# Mutating an antibody Fv against the EPS8L1 PTB domain

The target was the PTB domain of human epidermal growth factor receptor kinase substrate 8-like protein 1 (EPS8L1).

Target sequence: QYPVNHLVTFCLGEDDGVHTVEDASRKLAVMDSQGRVWAQEMLLRVSPDHVTLLDPASKEELESYPLGAIVRCDAVMPPGRSRSLLLLVCQEPERAQPDVHFFQGLRLGAELIREDIQGALHNYRSGRGE

Starting Fv, numbered sequentially along each chain: VH: EVQLVQSGAEVKKPGSSVKVSCKASGYTSTSLYSHWVRQAPGQGLEWIGEISPKSGTIKYNQKFKDRATLTVDKSTSTAYMELSSLRSEDTAVYYCARMRRIIIESRDEVWGQGTLVTVSS VL: DIQMTQSPSSVSASVGDRVTITCKASQSIKNNLAWYQQKPGKSPKLLIYKANNLQSGVPSRFSDSGSGTDFTLTISSLQPEDFATYFCQQDYGGTWTFGGGTKVEIK

Co-folded model of the target and the binder:
Amino acid sequence: QYPVNHLVTFCLGEDDGVHTVEDASRKLAVMDSQGRVWAQEMLLRVSPDHVTLLDPASKEELESYPLGAIVRCDAVMPPGRSRSLLLLVCQEPERAQPDVHFFQGLRLGAELIREDIQGALHNYRSGRGE
Amino acid sequence: EVQLVQSGAEVKKPGSSVKVSCKASGYTSTSLYSHWVRQAPGQGLEWIGEISPKSGTIKYNQKFKDRATLTVDKSTSTAYMELSSLRSEDTAVYYCARMRRIIIESRDEVWGQGTLVTVSS
Amino acid sequence: DIQMTQSPSSVSASVGDRVTITCKASQSIKNNLAWYQQKPGKSPKLLIYKANNLQSGVPSRFSDSGSGTDFTLTISSLQPEDFATYFCQQDYGGTWTFGGGTKVEIK
Repeated sequence: QYPVNHLVTFCLGEDDGVHTVEDASRKLAVMDSQGRVWAQEMLLRVSPDHVTLLDPASKEELESYPLGAIVRCDAVMPPGRSRSLLLLVCQEPERAQPDVHFFQGLRLGAELIREDIQGALHNYRSGRGE
Repeated sequence: EVQLVQSGAEVKKPGSSVKVSCKASGYTSTSLYSHWVRQAPGQGLEWIGEISPKSGTIKYNQKFKDRATLTVDKSTSTAYMELSSLRSEDTAVYYCARMRRIIIESRDEVWGQGTLVTVSS
Repeated sequence: DIQMTQSPSSVSASVGDRVTITCKASQSIKNNLAWYQQKPGKSPKLLIYKANNLQSGVPSRFSDSGSGTDFTLTISSLQPEDFATYFCQQDYGGTWTFGGGTKVEIK
């Protein structure tokens, strides 16, 4: 489990001018400059079938993303930030548009969390390629 | 676009129960938690509880924990709130709302139209 | 449980007036404060979330200031469509509590 700060989630294509990951990164920078970003501490758990967000105090599930719904997992450096952020793009099959989530690692950096999730994605996809 | 449609108005006698339904039209994300809120005539808003769409885990306002039951039917995208041992002070408009537990930069909060429940002898 | 004390209970105002509504939590809720607008016969409508974030589609004349326990909703220039009842709401700790409401009426 990784302690992280959730910064914001965007629904791509529904917000004015937010159609790509690059658009989302620019909008996050604007929101940062306006003081509109409020970090929410979470635990991020990587499992063989899901990435799950938990409340750190109660351990209750906040959200959970099946690995099959994760279409992109990167570490990015949006303008105005001095540390990389974890970027997670999730597309549920029934939704018209994906979500883009931005997290900041609290103990371990975004690159290490990205590597763990990418490893889980690789194992998941290899098992389904049977 | 998701819309929440609630069941129609009901008139109930004291001591009975009422079950209000809240059905999503269109796609509903598995991340949307269902909340129930009521509003007595001329009064403010009062939270009843929240139910998880996946696990069915419920949080209740302690005031209602002994009388309210929240459920979901995943196959029909319908949430239910049942209130038992009705009293005249339970007369209110009952709202359902669905929203995520995380911060979304977009409109991802949806309310039903409300259901009037009248409790009278 | 966290109690939300909202004041005033009503305000009589004219189009163009600046209106302020205050909300006080019984303990720190950090920034976990929302404001809702409700018109008669309608469901509540979210205006502001996490204390100072304007919901998409809400006019910029609506703003919030404060954190911790004391919050203020400001309508900088009241418009005819703003005559409604306003509620603050906390969501800190996984439960919801609403303030008692403030009715904004035409003078």

All structures and binding outcomes here were computed, not measured.

## 1. Heavy-chain I103N

Heavy-chain I103N, in CDR-H3, left predicted affinity about the same. Both residues made a backbone-to-backbone hydrogen bond with target T9, a contact that does not involve the side chain. Asparagine also bonded to the backbone of target W38, without evident benefit. The starting design remained the parent.

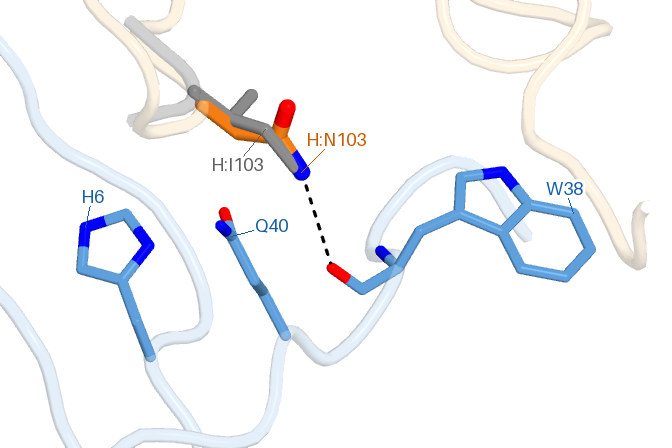
Heavy-chain I103N beside target H6, W38 and Q40, with the old side chain gray, the new one orange and target residues blue. Dashes in these pictures mark polar contacts in a single prediction; the text goes by what most predictions agree on, which may be fewer bonds.

## 2. Heavy-chain I103N and I104T

Combining heavy-chain I103N with I104T was predicted to stabilize the complex, and this mutant became the parent. The asparagine again reached target W38, while the threonine lay against target T9 as isoleucine had. Target E60 traded a salt bridge with heavy-chain K59 for hydrogen bonds with heavy-chain Y33 and S52. Since I103N alone was neutral, the smaller, more polar threonine probably made the difference, although its own contacts did not show why.

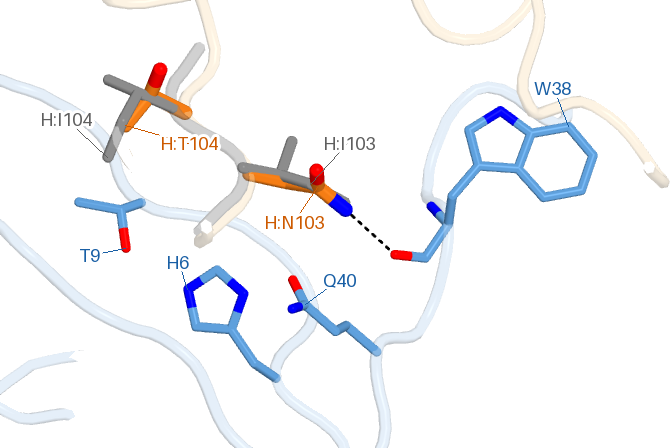
Heavy-chain I103N and I104T with target H6, T9, W38 and Q40.

## 3. Heavy-chain Y33H and S55I

With heavy-chain Y33H in CDR-H1 and S55I in CDR-H2, predicted affinity fell. The tyrosine had hydrogen-bonded to target E60 and the backbone of E61, whereas histidine only grazed target L62. Isoleucine put a nonpolar group against target E60, plausibly a poor neighbour for a carboxylate. Either mutation could have been responsible, and neither was kept.

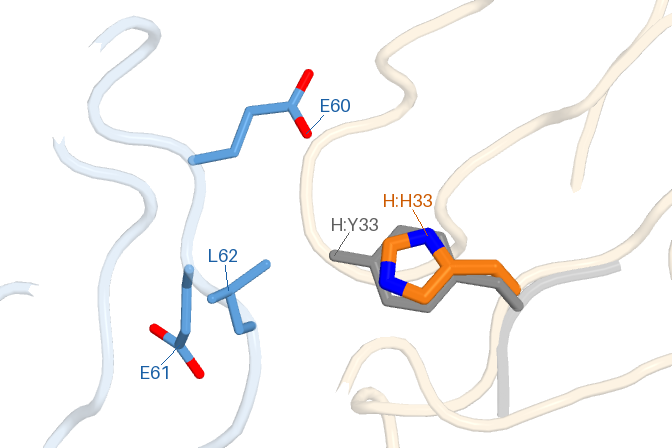
Heavy-chain Y33H with target E60, E61 and L62.

## 4. Heavy-chain S29Q and R100Q

The mutant carrying heavy-chain S29Q and R100Q was far inferior by the score and was dropped. In CDR-H3, the arginine had formed salt bridges with target E63 and D99, which neutral glutamine could not replace. Position 29, in CDR-H1, merely gained a faint contact with target E94. Losing the positive charge was the likelier cause, though it was not tested alone.

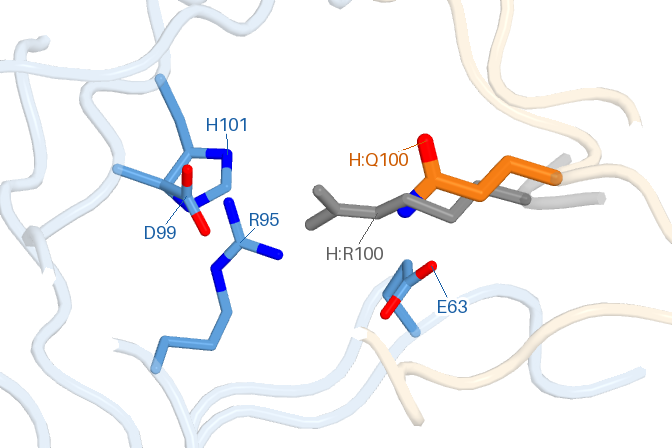
Heavy-chain R100Q with target E63, R95, D99 and H101.

## 5. Heavy-chain T57E and light-chain L54E

Heavy-chain T57E with light-chain L54E made little difference to predicted affinity, so the parent stayed. The new CDR-H2 glutamate sat near the like charge of target E60, and the CDR-L2 glutamate lost leucine's marginal contact with target R36. Neither acid found a partner, and any repulsion was apparently tolerated.

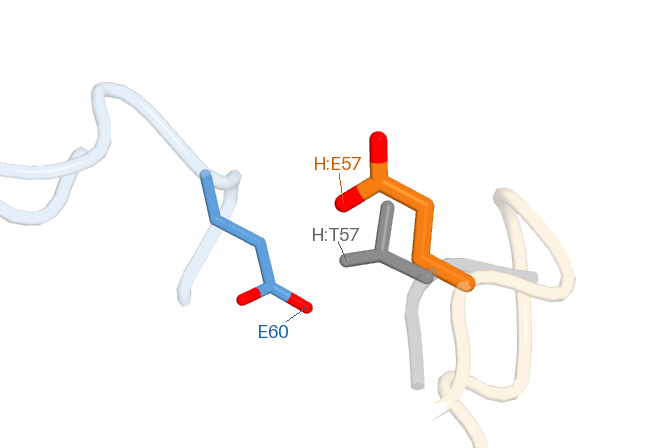
Heavy-chain T57E with target E60.

## 6. Heavy-chain S52N

Heavy-chain S52N, in CDR-H2, was predicted to destabilize the complex and was discarded. Serine had hydrogen-bonded to target E60, but the larger asparagine only brushed target E60 and E61. Heavy-chain Y33 also lost its hold on target E60, suggesting that in this parent the small hydroxyl supported a local hydrogen-bond network.

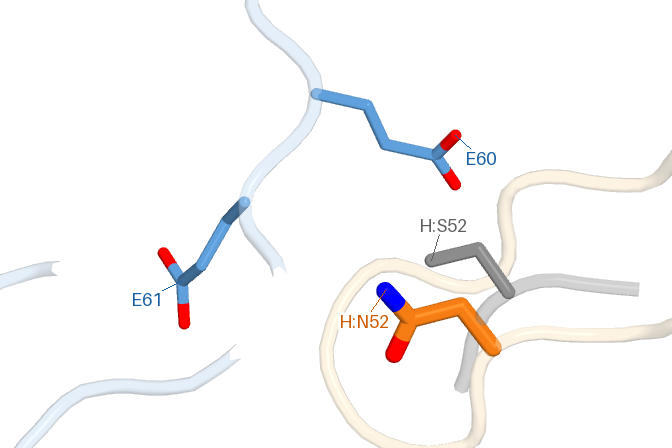
Heavy-chain S52N with target E60 and E61.

## 7. Light-chain N52S

Light-chain N52S, in CDR-L2, was about level with the parent by the score and was not adopted. Asparagine had hydrogen-bonded to target W38 and the backbone of G35, which the shorter serine scarcely reached. New bonds from heavy-chain T28 and S29 to target E94 and E92, respectively, may have compensated, or the lost bonds may have contributed little.

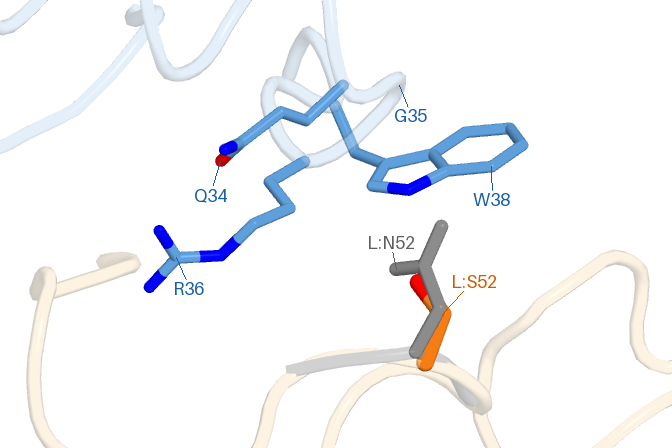
Light-chain N52S with target Q34, G35, R36 and W38.

## 8. Heavy-chain S55Q

Predicted affinity held steady with heavy-chain S55Q, and the parent was retained. Serine had only skimmed target E60, and glutamine made no lasting contact, consistent with a peripheral position. Heavy-chain Y33 lost its bond to target E60 here too, so that loss alone seemed insufficient to explain mutants 3 and 6.

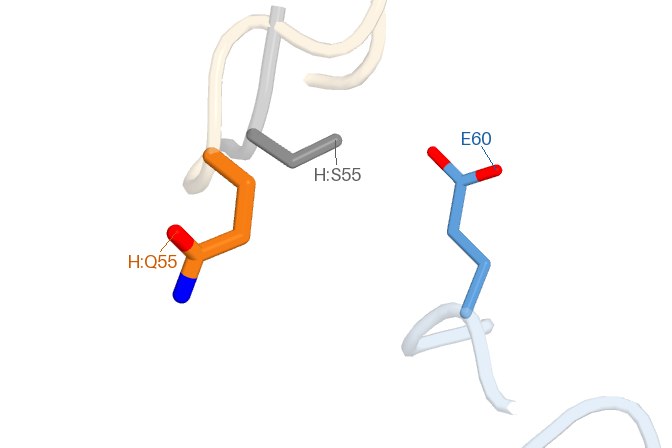
Heavy-chain S55Q with target E60.

## 9. Heavy-chain I58T and N103I

Heavy-chain I58T plus the reversion N103I was predicted neither to stabilize nor to destabilize the complex. Position 58, in CDR-H2, had no persistent target contact in either form. Isoleucine at 103 gave up the bond to target W38 but preserved the backbone pairing with target T9, again suggesting that the asparagine side chain was dispensable. The parent kept heavy-chain I58 and N103.

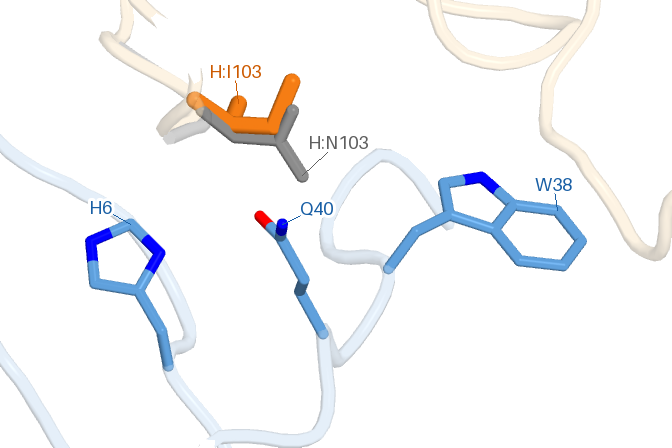
Heavy-chain N103I with target H6, W38 and Q40.

## 10. Heavy-chain L32Y and S106K

Predicted affinity rose slightly with heavy-chain L32Y and S106K, and both were carried forward in a new parent. Neither original residue had engaged the target steadily. The lysine, in CDR-H3, now rested against target D16 and formed a salt bridge, while the CDR-H1 tyrosine just reached target R95. The charge pair was a plausible source of the gain, but this mutant could not separate the two changes.

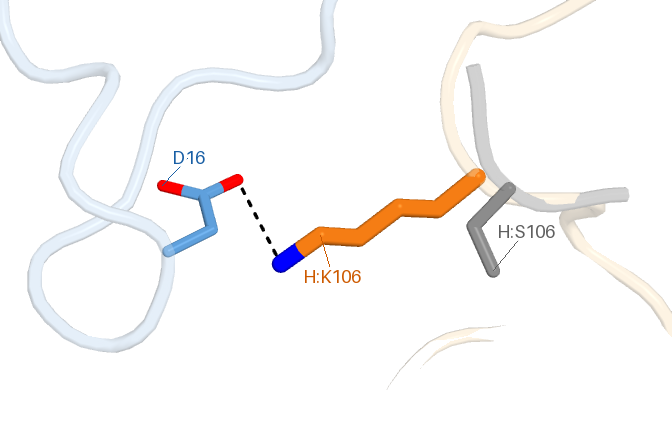
Heavy-chain S106K with target D16.

## 11. Heavy-chain Y33H and S52N

Together, heavy-chain Y33H and S52N left predicted affinity essentially unchanged and were not kept. Histidine lost tyrosine's hydrogen bond to the backbone of target E61, but asparagine picked one up. In the model of this parent, neither original residue was bonded to target E60 any longer, so there may have been less to lose than in mutants 3 and 6.

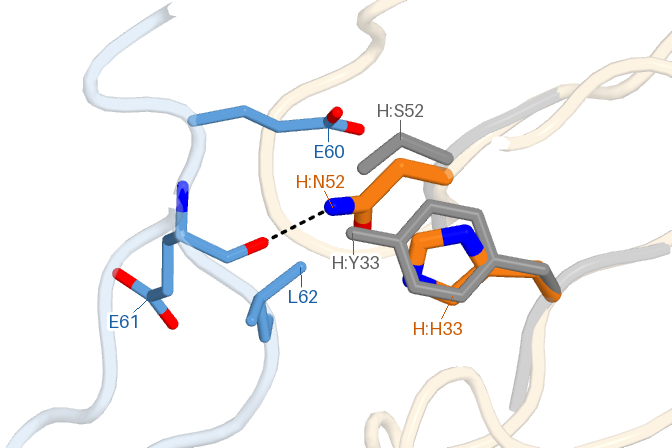
Heavy-chain Y33H and S52N with target E60, E61 and L62.

## 12. Heavy-chain T28I and Y32L

Heavy-chain T28I with the reversion Y32L was comparable by the score, and the parent stood. These CDR-H1 residues gave up only glancing contacts with target E94 and R95, respectively. Removing the tyrosine at no apparent cost hinted that it had added little in mutant 10, though the accompanying mutation left room for doubt.

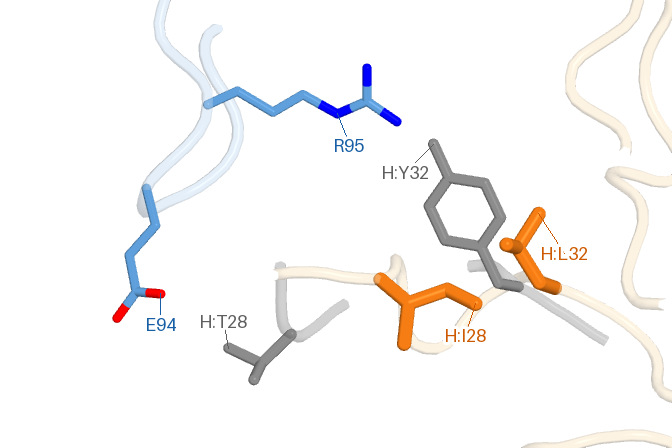
Heavy-chain Y32L and T28I with target E94 and R95.

## 13. Heavy-chain T28I and Y33H

Pairing heavy-chain T28I with Y33H barely moved predicted affinity, and neither was retained. The faint contact with target E94 and the hydrogen bond to the backbone of target E61 both disappeared. Meanwhile, heavy-chain R100 settled against target E63 and heavy-chain T104 against target C11, possibly offsetting those losses.

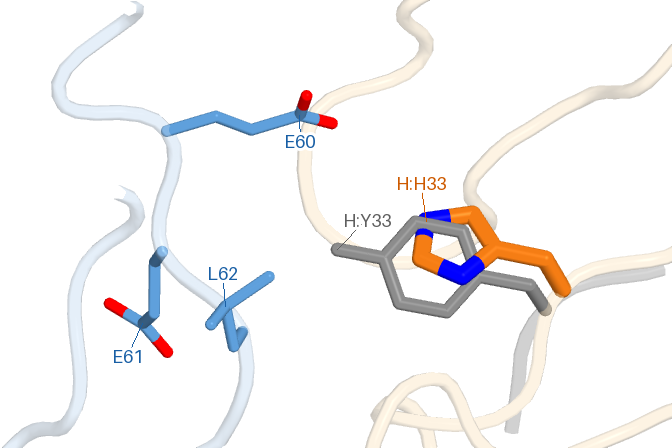
Heavy-chain Y33H with target E60, E61 and L62.

## 14. Heavy-chain Y33N

Heavy-chain Y33N roughly tied with the parent by the score and did not replace it. The much shorter asparagine lost the bond to the backbone of target E61 and found no steady substitute, so this parent apparently did not need the aromatic ring. The salt bridge from heavy-chain K106 to target D16 also vanished without a net penalty.

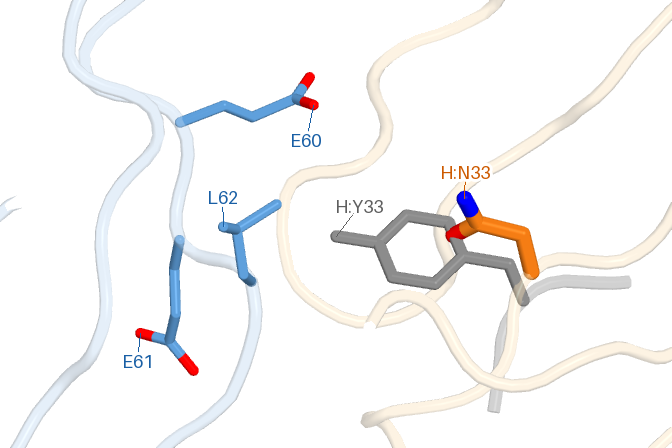
Heavy-chain Y33N with target E60, E61 and L62.

## 15. Heavy-chain K54N and light-chain N31S

Heavy-chain K54N with light-chain N31S was predicted to destabilize the complex, so both were dropped. The CDR-H2 lysine had lain along target E61 and formed a salt bridge with it, whereas asparagine offered only a hydrogen bond. In CDR-L1, serine maintained the packing against target W38. The lost charge pair was the more obvious explanation, but a light-chain contribution could not be excluded.

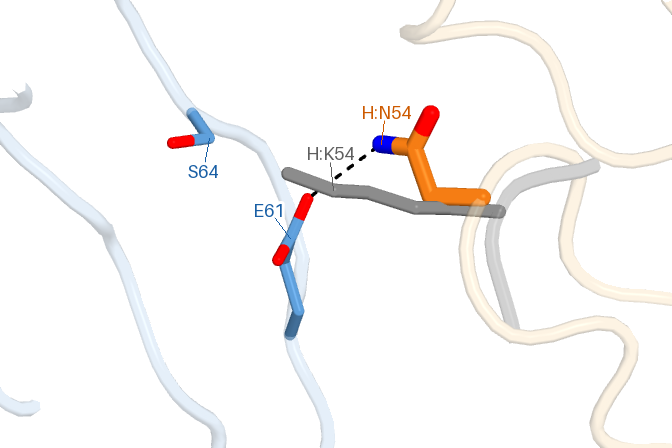
Heavy-chain K54N with target E61 and S64.

## 16. Heavy-chain S31K

Heavy-chain S31K, in CDR-H1, was slightly superior by the score and became the parent. Serine had contacted only target E63. Lysine kept that contact, extended to target Y65 and formed a salt bridge with target E92. Its long aliphatic stem and charged tip probably suited this mixed aromatic and acidic surface, and as the sole mutation it could take credit for the small gain.

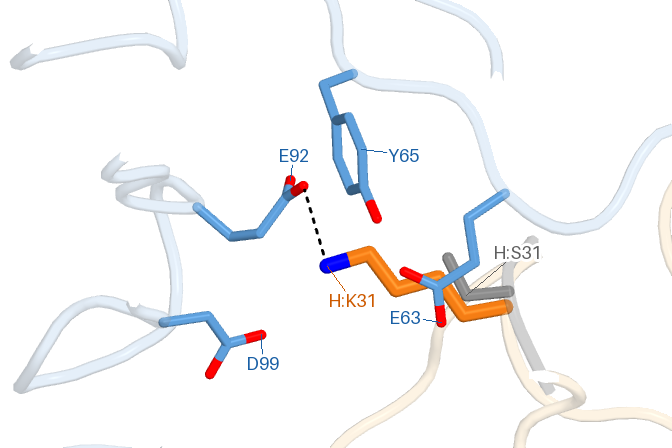
Heavy-chain S31K with target E63, Y65, E92 and D99.

## 17. Heavy-chain I102N

Predicted affinity fell sharply with heavy-chain I102N, which was rejected. The CDR-H3 isoleucine had nestled among target H6, T9, M42 and E63. The mutant could not be placed reliably on the target, so its contacts were unknown. A likely reason was that a polar amide, which is costly to remove from water, could not replace the hydrophobic packing.

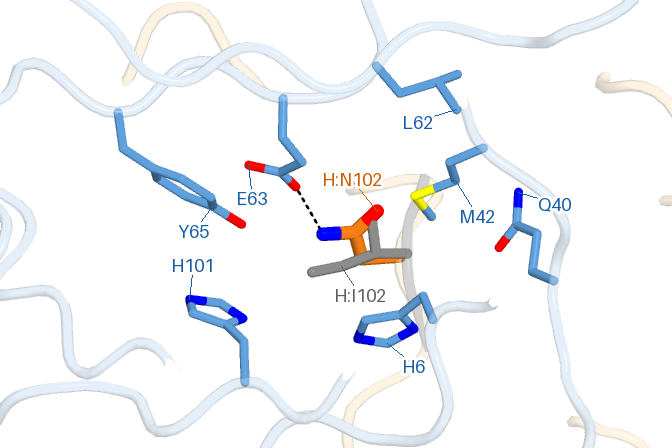
Heavy-chain I102N with target H6, Q40, M42, L62, E63, Y65 and H101.

## 18. Heavy-chain K54R and K106N

Heavy-chain K54R and K106N produced no clear change in predicted affinity and were not carried forward. Arginine reproduced lysine's packing and salt bridge with target E61, consistent with either base serving there. Asparagine hydrogen-bonded to target D16, as did light-chain S56, suggesting that a neutral polar residue could suffice at heavy-chain position 106.

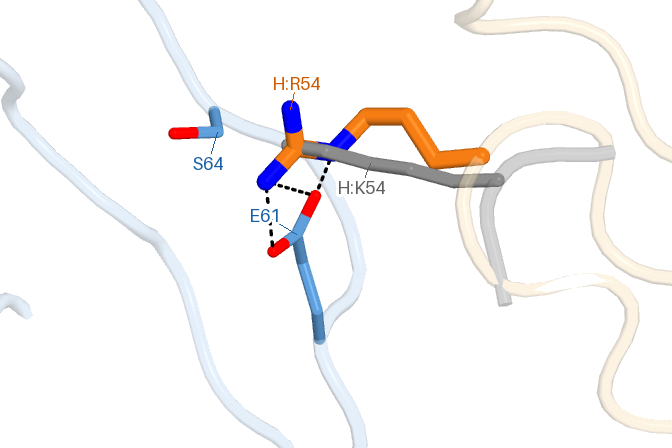
Heavy-chain K54R with target E61 and S64.

## The final design

Mutant 16 was the best overall and was far superior to the starting Fv by the score, with a confidently predicted interface. It carried heavy-chain S31K, L32Y, I103N, I104T and S106K, and an unchanged light chain.

Final sequence: VH: EVQLVQSGAEVKKPGSSVKVSCKASGYTSTKYYSHWVRQAPGQGLEWIGEISPKSGTIKYNQKFKDRATLTVDKSTSTAYMELSSLRSEDTAVYYCARMRRINTEKRDEVWGQGTLVTVSS VL: DIQMTQSPSSVSASVGDRVTITCKASQSIKNNLAWYQQKPGKSPKLLIYKANNLQSGVPSRFSDSGSGTDFTLTISSLQPEDFATYFCQQDYGGTWTFGGGTKVEIK

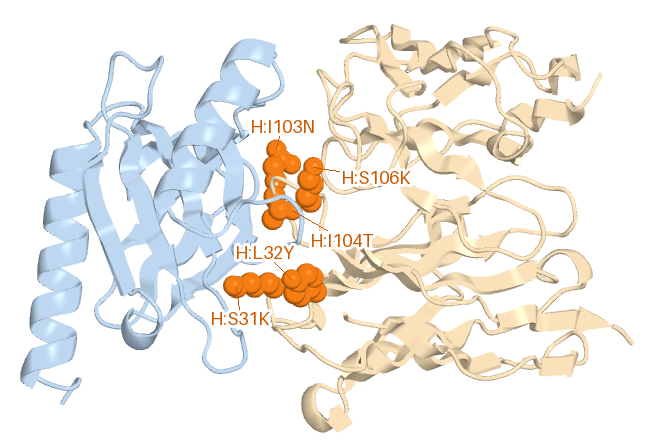
The whole final complex, with the target pale blue, the binder pale orange and side chains that differ from the start as orange spheres.

## What this target wants from a binder

The predictions favored an interface anchored by CDR-H3. The clearest preference was for hydrophobic isoleucine at heavy-chain 102, against target H6, T9, M42 and E63. Arginine at heavy-chain 100, bridging target E63 and D99, also looked central, although that evidence came from a double mutant. Heavy-chain 103 and 105 paired with target T9 through their backbones, and 103 accepted either isoleucine or asparagine. Between them, threonine appeared preferable to isoleucine.

Around this anchor, the predictions favored long, positive side chains that reached the target's acids: lysine at heavy-chain 31 for target E92, and probably lysine or arginine at heavy-chain 54 for target E61. Charge seemed optional at heavy-chain 106. The final model also had salt bridges from heavy-chain K59 and R101 to target E60, and from heavy-chain E105 to target K27, but those positions were never mutated. The light chain mainly contacted the target loop from G35 to W38.

The changes to avoid were making heavy-chain 102 polar and, less certainly, neutralizing heavy-chain 100 or 54. Added acids at heavy-chain 57 and light-chain 54 brought no predicted benefit. Heavy-chain 33 and 52 tolerated substitution in some combinations but not in others, so changes there are best judged against the current parent.